Engineer: The target is an NTF2 fold immunity protein from a Hymenobacter polymorphic toxin system. Its site is largely strand surface, mixing aromatic and aliphatic side chains with acidic ones. How can an antibody Fv cover the greasy parts without leaving buried charges unpaired?

Target: MRTKPGLQAVLLPDQATAVTVVEPLLFRIYGKDNIVRQRPYEAYLIDGFWYVSGTLPNGCDGGVFEIILNAKDSQVLQVTHGK

Starting Fv: VH: EVQLVQSGPELKKPGASVKVSCKASGYTFTKYILNWVRQAPGQGLEWMGWILTITGKTTYADDFKGRFVFSLDTSVSTAYLQISSLKAEDTAVYYCERLPGQHNWGQGTLVTVSS VL: DIQVTQSPSSLSASVGDRVTITCITSTDIVDHLNWYQQKPGKVPKLLISGASNLRPGVPSRFSGSGSGTDFTLTISSLQPEDVATYYCLQQVGDIFTFGQGTKVEIK

Here is the predicted structure of the unmutated complex.
């Protein structure tokens, strides 16, 4: 079977979907309360990858998560958290 | 803290070259999108293109294909914009911007091209 | 290429007025749009990402709305410190496009 590019949608076509998919992974790794306080997230779709990060107000201590996913199949390329 | 620090202003003659640097500190250099943005005096913002710091892949807006080259030196967490064959209309402030993240604009580098 | 038409190119309003700035794109960009503020003599600052996500530290009088091709930045009650030029940036695919900017002044 051949995948037709025009019929094959990316699995993560928009910000809402990408943000929803990353949360279970991030909650597991970095703790739910820690991740939720970094809402609203920033998310950008570039060259077929979602670049998603948490946000914090200016002057707040701590880092934010950063995760990069393949939009087509949800494969995680990298995940980190600043400290 | 997160910072993008750009090289200082440049005064050049037409036909010369310039290399603007954008040094990142306070975060992992290889995990974001770096935009280059131009602003000619009194004008609006122009998106020039991006470089992906993970792979080094570049994309240029049509007006910036040719004489404008983005590059990286990951060993010193620095991105570069090189402009060759400078013209008077290249006079502008050049910004680097990182996405995603907080406070992610460099301070700008004024390049002035005049006889 | 995706064209972005930002309107108005300038406006003048009184303190307390509701201000609305629009960006219309030639192609459906879903929600891939940022809004930036540039105060005179300053570097640009990201206000809103993903059409409607207000960045931490940005006053709540700013909001973004829209999806598809029609997007709006609203300042619910204009303040003197909001004097700036505002830009939208579409971010679909490999090529990004700024709107031409909207200069906001106080009467």
């Amino acid at each position: 079977m051949r995948t037709k590019p025009g019929l094959q949608a990316v699995l993560l076509p928009d910000q809402a979907t990408a943000v929803t998919v990353v949360e279970p992974l991030l909650f597991r790794i970095y703790g739910k309360d820690n991740i939720v306080r970094q809402r609203p997230y920033e998310a950008y779709l570039i060259d077929g990858f979602w670049y998603v990060s948490g946000t914090l107000p200016n002057g707040c201590d701590g880092g934010v998560f950063e995760i990069i996913l393949n939009a087509k199949d949800s494969q995680v390329l990298q995940v980190t958290h600043g400290k | 803290e997160v910072q993008l620090v750009q090289s200082g202003p440049e005064l050049k003659k037409p036909g010369a070259s310039v290399k603007v640097s954008c040094k990142a500190s306070g975060y992992t250099f290889t995990k974001y999108i770096l935009n280059w943005v131009r602003q000619a005096p009194g004008q609006g913002l122009e998106w020039m293109g991006w470089i992906l710091t993970i792979t080094g892949k570049t994309t240029y807006a049509d007006d910036f294909k040719g004489r404008f080259v983005f590059s990286l030196d990951t060993s010193v967490s620095t991105a570069y914009l090189q402009i060759s064959s400078l013209k008077a209309e290249d006079t502008a402030v050049y910004y680097c911007e990182r996405l995603p993240g907080q406070h992610n604009w460099g301070q700008g580098t004024l390049v002035t091209v005049s006889s | 290429d995706i064209q972005v038409t930002q309107s108005p190119s300038s406006l003048s309003a009184s303190v307390g007025d509701r201000v609305t700035i629009t960006c219309i794109t030639s192609t459906d960009i879903v929600d891939h749009l940022n809004w930036y503020q540039q105060k005179p003599g300053k570097v640009p600052k990201l206000l809103i990402s993903g059409a409607s996500n207000l960045r931490p530290g940005v006053p709540s009088r700013f909001s973004g709305s829209g999806s598809g091709t029609d997007f709006t930045l609203t300042i619910s009650s204009l303040q003197p410190e909001d004097v700036a030029t505002y830009y939208c940036l579409q971010q679909v695919g490999d090529i990004f496009t700024f709107g031409q900017g909207t200069k906001v002044e106080i009467k």

Analyst: All structures and binding effects here are model predictions, so experiments could disagree. Numbering runs sequentially along each chain. Binder residues carry VH or VL, and the others belong to the target.

Engineer: Start with VH Lys57Tyr + VL Gly50Ser + VL Leu54Ser. In CDR-H2, VH Lys57 forms a salt bridge with target Asp47, while the VL positions graze Gln15 and Pro40. Does this reduce predicted affinity?

Analyst: Yes, sharply, and no reliable pose emerges. Losing the charge pair may contribute, but the replacements aren't separated.

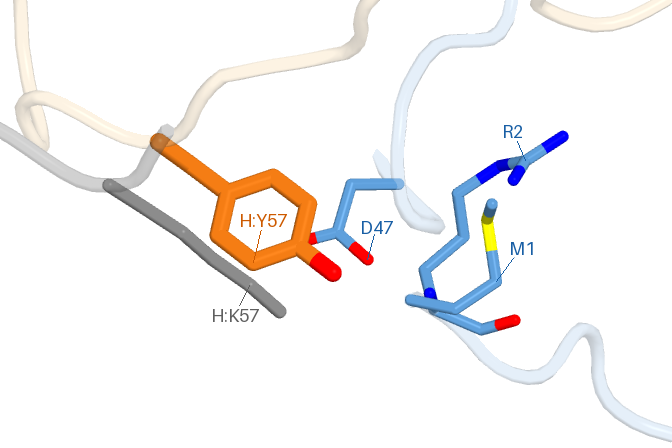
VH Lys57Tyr with target Met1, Arg2 and Asp47, showing the old side chain in gray, the new in orange and target residues in blue. These views use one predicted model apiece and draw its polar contacts as dashes; a bond that most other predictions lack is treated as absent in the text.

Engineer: Take VH Ile54Pro + VL Asp31Gln + VL Asn53Thr. VH Ile54 brushes Tyr51, Ile68, Leu77 and Gln78. VL Asp31 skims Gln15, which VL Asn53 hydrogen-bonds. Does the mutant gain or lose affinity?

Analyst: It is predicted to lose a great deal, and its placement is uncertain. Proline may distort CDR-H2, or the Gln15 bond may be missed.

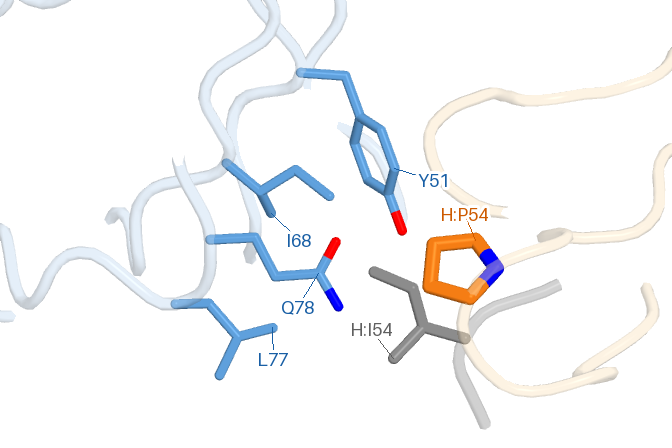
VH Ile54Pro with target Tyr51, Ile68, Leu77 and Gln78.

Engineer: In VH Leu52Phe + VL Asp31Asn + VL Arg55Leu, the old leucine lies against Ile46 and Asp47, the aspartate skims Gln15, and the CDR-L2 arginine pairs with Glu42. Stronger or weaker than the parent sequence?

Analyst: Much weaker, as modelled, with no dependable pose. Leucine cannot balance Glu42's charge, which is one possible cause.

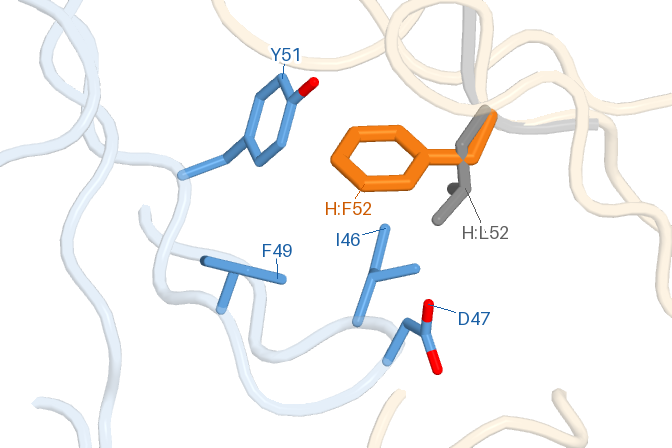
VH Leu52Phe with target Ile46, Asp47, Phe49 and Tyr51.

Engineer: Consider VH Leu52Ser + VH Pro100Val + VL Ser49His. Besides that same leucine, it changes the CDR-H3 proline resting on Glu42, Tyr44, Tyr51 and Ser53, and a framework serine grazing Tyr41, Glu42 and Tyr44. Is binding compromised?

Analyst: Yes, predicted binding drops. The pose shifts, VH Ser52 only brushes Tyr51, and VH Val100 misses Glu42. VL His49 bonds to the backbone of Pro40 and Tyr41, but VH Gly101 loses its Glu42 bond, suggesting that CDR-H3 sits less well.

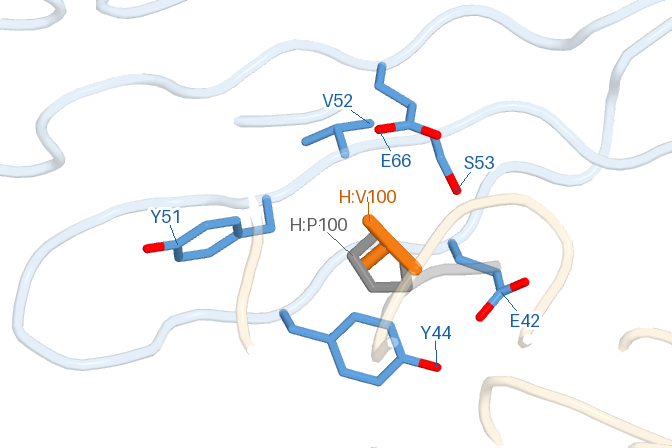
VH Pro100Val with target Glu42, Tyr44, Tyr51, Ser53 and Glu66.

Engineer: VH Leu52Ile + VL Val30Ile + VL Phe96Arg changes the leucine again, a valine just reaching Asp14, and a CDR-L3 ring contacting Ile46. Does it retain, exceed or fall short of the parent sequence's binding?

Analyst: It falls short in the prediction. VL Ile30 gains packing on Pro13 and Asp14, but VH Ile52 keeps only Asp47, VL Arg96 makes little contact, and the salt bridge from VH Arg98 to Glu66 disappears. Poorer cover of hydrophobic Ile46 may be part of the cost.

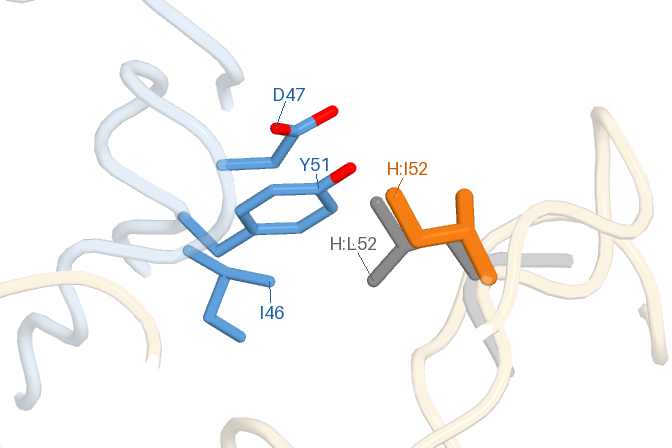
VH Leu52Ile with target Ile46, Asp47 and Tyr51.

Engineer: Next is VH Phe29Ser + VH Leu99Ile + VH Gly101His. The CDR-H1 phenylalanine has no steady contact. In CDR-H3, the leucine touches Tyr44 and the glycine backbone bonds to Glu42. Does this reduce affinity?

Analyst: No, it raises predicted affinity, and this becomes the parent sequence. VH Ser29 touches Glu66 and bonds to Gln78, while VH Ile99 stays on Tyr44. VH His101 keeps the backbone bond and adds bonds to Glu42 and Tyr44. Fuller contact from both loops may help, though no single replacement can be credited.

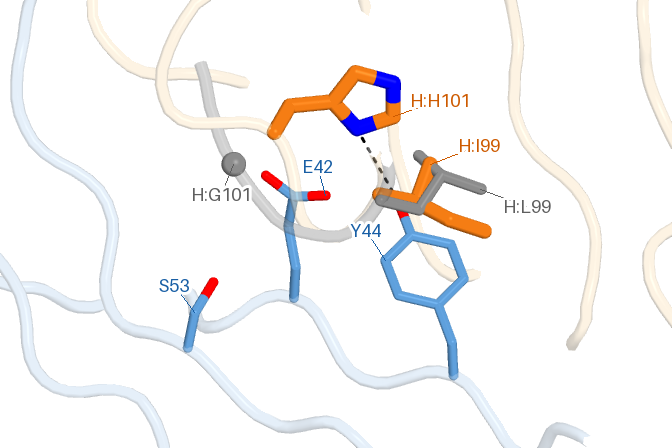
VH Gly101His and VH Leu99Ile with target Glu42, Tyr44 and Ser53.

Engineer: VH Ser29Tyr + VH Pro100Gly + VL Thr27Asn replaces that new serine, the proline on Tyr44, Tyr51 and Ser53, and a threonine without steady contact. Is affinity gained or lost?

Analyst: The predicted loss is large, with no trustworthy pose. Glycine could loosen CDR-H3, and tyrosine may crowd the serine's place.

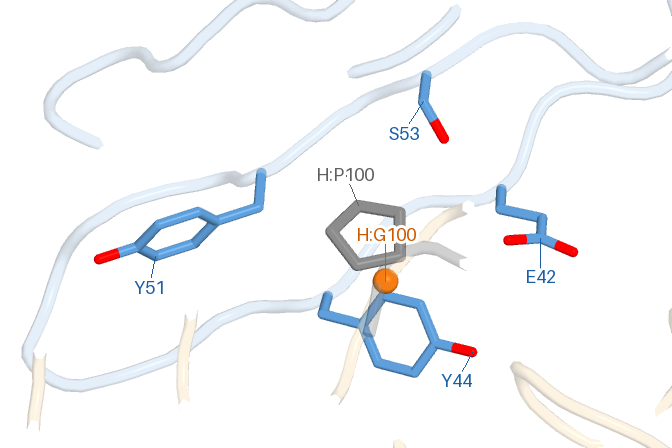
VH Pro100Gly with target Glu42, Tyr44, Tyr51 and Ser53.

Engineer: VL His32Thr alone replaces a CDR-L1 ring lying against target Trp50. Stronger or weaker?

Analyst: Stronger, by prediction, so it joins the parent sequence. The threonine makes no steady contact, so local contacts don't explain the gain. Elsewhere, VH His103 gains bonds to Glu42 and Tyr44, and VH Ile54 reaches Ile68. Perhaps the smaller residue lets the Fv settle better.

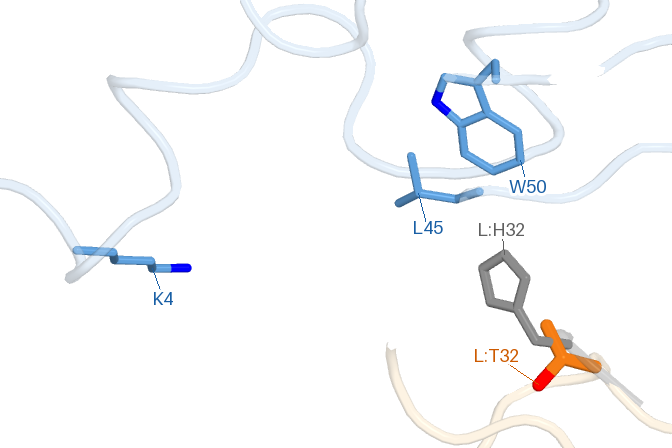
VL His32Thr with target Lys4, Leu45 and Trp50.

Engineer: Does VH Leu52Ser by itself, replacing the leucine on Ile46 and Asp47, compromise binding?

Analyst: No, predicted binding stays about level, and the parent sequence is kept. The serine hardly reaches Asp47, and the pose shifts. VH Trp50 and VH Thr55 pick up Asp47, apparently helping to offset losses that include the Glu66 salt bridge.

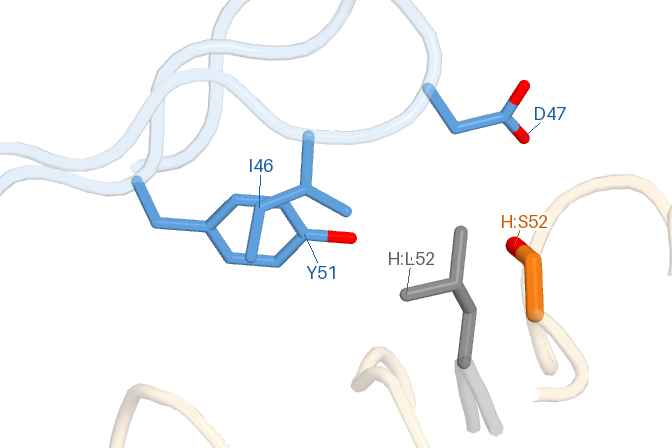
VH Leu52Ser with target Ile46, Asp47 and Tyr51.

Engineer: VL Phe96Ile replaces the ring now covering Tyr44 and Ile46. Does it retain, exceed or fall short of the parent sequence's binding?

Analyst: Computed binding falls short. Isoleucine holds no steady contact. Since arginine also engaged poorly here, the ring's broad surface probably matters more than hydrophobicity alone.

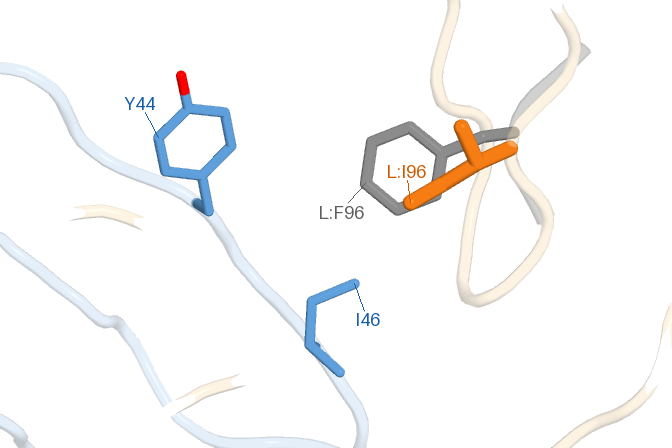
VL Phe96Ile with target Tyr44 and Ile46.

Engineer: VH Pro100Arg replaces the proline seated on Glu42, Tyr44, Tyr51 and Ser53. Does it reduce affinity?

Analyst: Yes, predicted affinity falls steeply, and no convincing pose remains. Despite the nearby acid, this spot seems to suit a compact, rigid residue, consistent with the valine and glycine mutants.

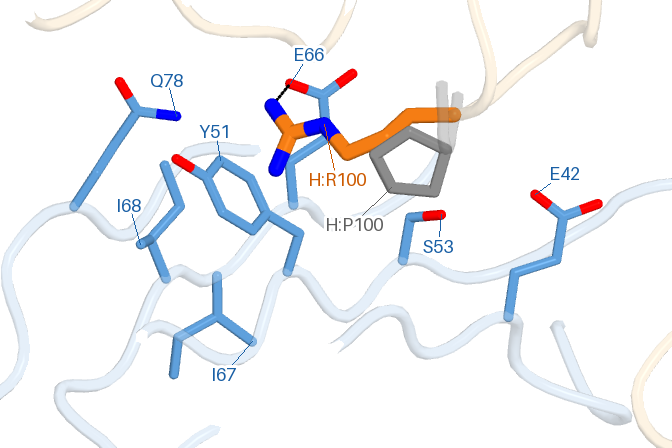
VH Pro100Arg with target Glu42, Tyr51, Ser53, Glu66 and Ile68.

Engineer: In VH Ile33Phe + VH Leu52Gly + VL Arg55Leu, the CDR-H1 isoleucine contacts Ile46 and Tyr51, the leucine contacts Ile46 and Asp47, and the arginine pairs with Glu42. Gain or loss?

Analyst: A large predicted loss. VH Phe33 keeps both partners, but VH Gly52 has no steady contact and VL Leu55 scarcely meets Glu42. Because serine was tolerated at VH 52, I suspect the lost salt bridge, without proof.

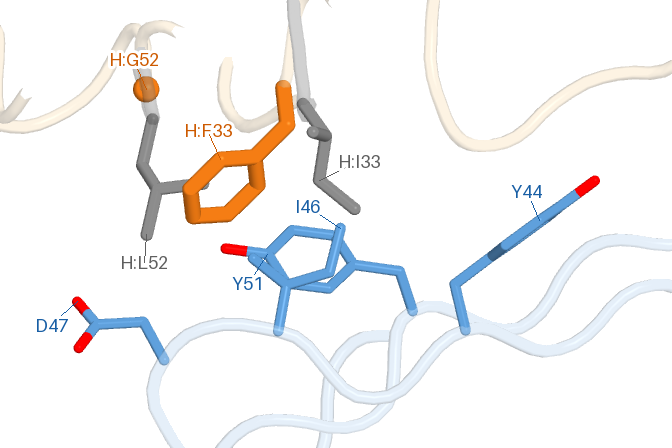
VH Ile33Phe and VH Leu52Gly with target Tyr44, Ile46, Asp47 and Tyr51.

Engineer: Now VH Lys31Ile + VL Pro56Leu + VL Gln91Val. The lysine touches Gln78, the CDR-L2 proline lies along Thr55, Leu56 and Pro57, and the CDR-L3 glutamine bonds to Leu45's backbone. Stronger or weaker?

Analyst: Far weaker, as computed. VH Ile31 adds Ile68 and VL Val91 meets Tyr44, but valine's side chain cannot hydrogen-bond, and VL Leu56 keeps only Pro57. The extra hydrophobic contact apparently cannot repay those losses.

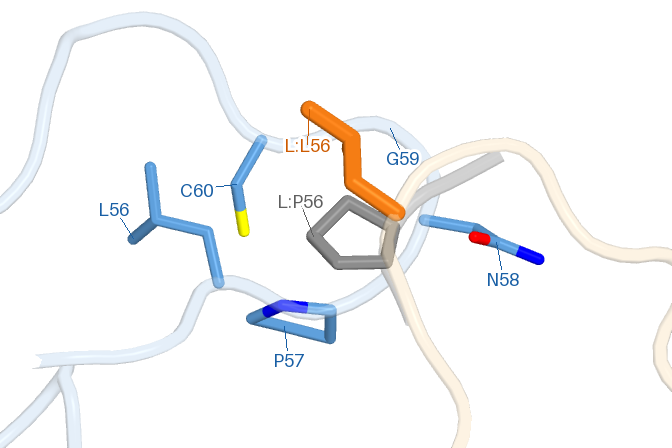
VL Pro56Leu with target Leu56, Pro57 and Asn58, the old binder laid onto the new pose.

Engineer: In VH Lys31Tyr + VH Ile54Leu + VH His101Ala, the lysine touches Gln78, the isoleucine touches Tyr51 and Ile68, and the histidine now contacts Val64 and bonds to Glu66. Is binding compromised?

Analyst: It isn't; predicted binding strengthens, making this the parent sequence. VH Tyr31 rests on Gln78, and both it and VH Thr30 bond to that residue through backbone. VH Leu54 moves onto Phe49 and Leu77. VH Ala101 touches Glu66 and makes backbone bonds to Glu42 and Ser53. Closer backbone pairing may explain the shared gain.

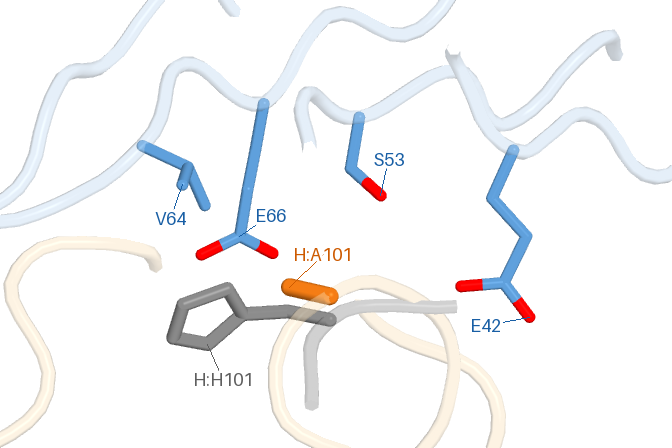
VH His101Ala with target Glu42, Ser53, Val64 and Glu66.

Engineer: VH Tyr31Phe + VH Ile33Asp + VL Arg55Ser changes the tyrosine on Gln78, the isoleucine on Ile46 and Tyr51, and Glu42's arginine partner. Does it retain, exceed or fall short of the parent sequence's binding?

Analyst: It is predicted to fall far short, without a credible pose. Putting a charge against hydrophobic residues and removing a salt bridge could both be costly.

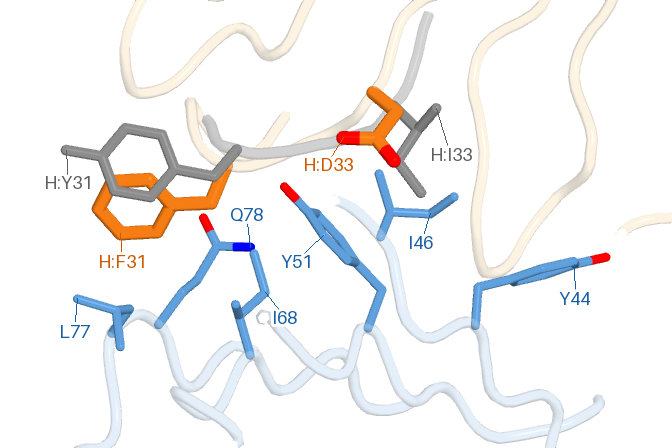
VH Tyr31Phe and VH Ile33Asp with target Ile46, Tyr51 and Gln78, the mutant laid onto the earlier design's pose.

Engineer: Which design is best overall, and what does this target want?

Analyst: The best carries VH Phe29Ser + VH Lys31Tyr + VH Ile54Leu + VH Leu99Ile + VH Gly101Ala + VL His32Thr. It is predicted to bind far better than the start, with a confidently modelled interface.

Final Fv: VH: EVQLVQSGPELKKPGASVKVSCKASGYTSTYYILNWVRQAPGQGLEWMGWILTLTGKTTYADDFKGRFVFSLDTSVSTAYLQISSLKAEDTAVYYCERIPAQHNWGQGTLVTVSS VL: DIQVTQSPSSLSASVGDRVTITCITSTDIVDTLNWYQQKPGKVPKLLISGASNLRPGVPSRFSGSGSGTDFTLTISSLQPEDVATYYCLQQVGDIFTFGQGTKVEIK

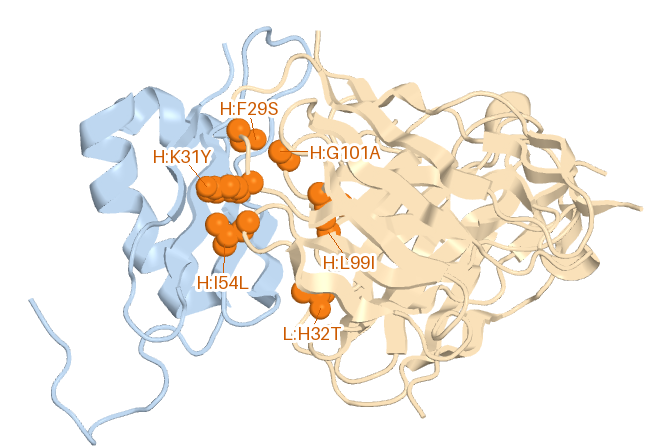
The final complex, with the target pale blue, the binder pale orange and side chains differing from the start as orange spheres.

Analyst: The predictions favor covering Tyr44, Ile46 and Tyr51 with compact VH Pro100, aromatic VL Phe96, and nonpolar VH Ile33, Trp50 and Ile99, with VH Leu54 reaching Phe49 and Leu77. The best design answers the acids with positive charges: VL Arg55 for Glu42, VH Lys57 for Asp47 and VH Arg98 for Glu66. It also uses backbone bonds from VH Thr30, Tyr31 and Ala101, and small side chains at VH 29 and VL 32. VH 52 tolerates serine.

The clearest things to avoid are arginine at VH 100 and isoleucine in place of the ring at VL 96. The predictions also disfavor removing VL Arg55 or making VH 33 acidic, though that evidence comes only from combined replacements.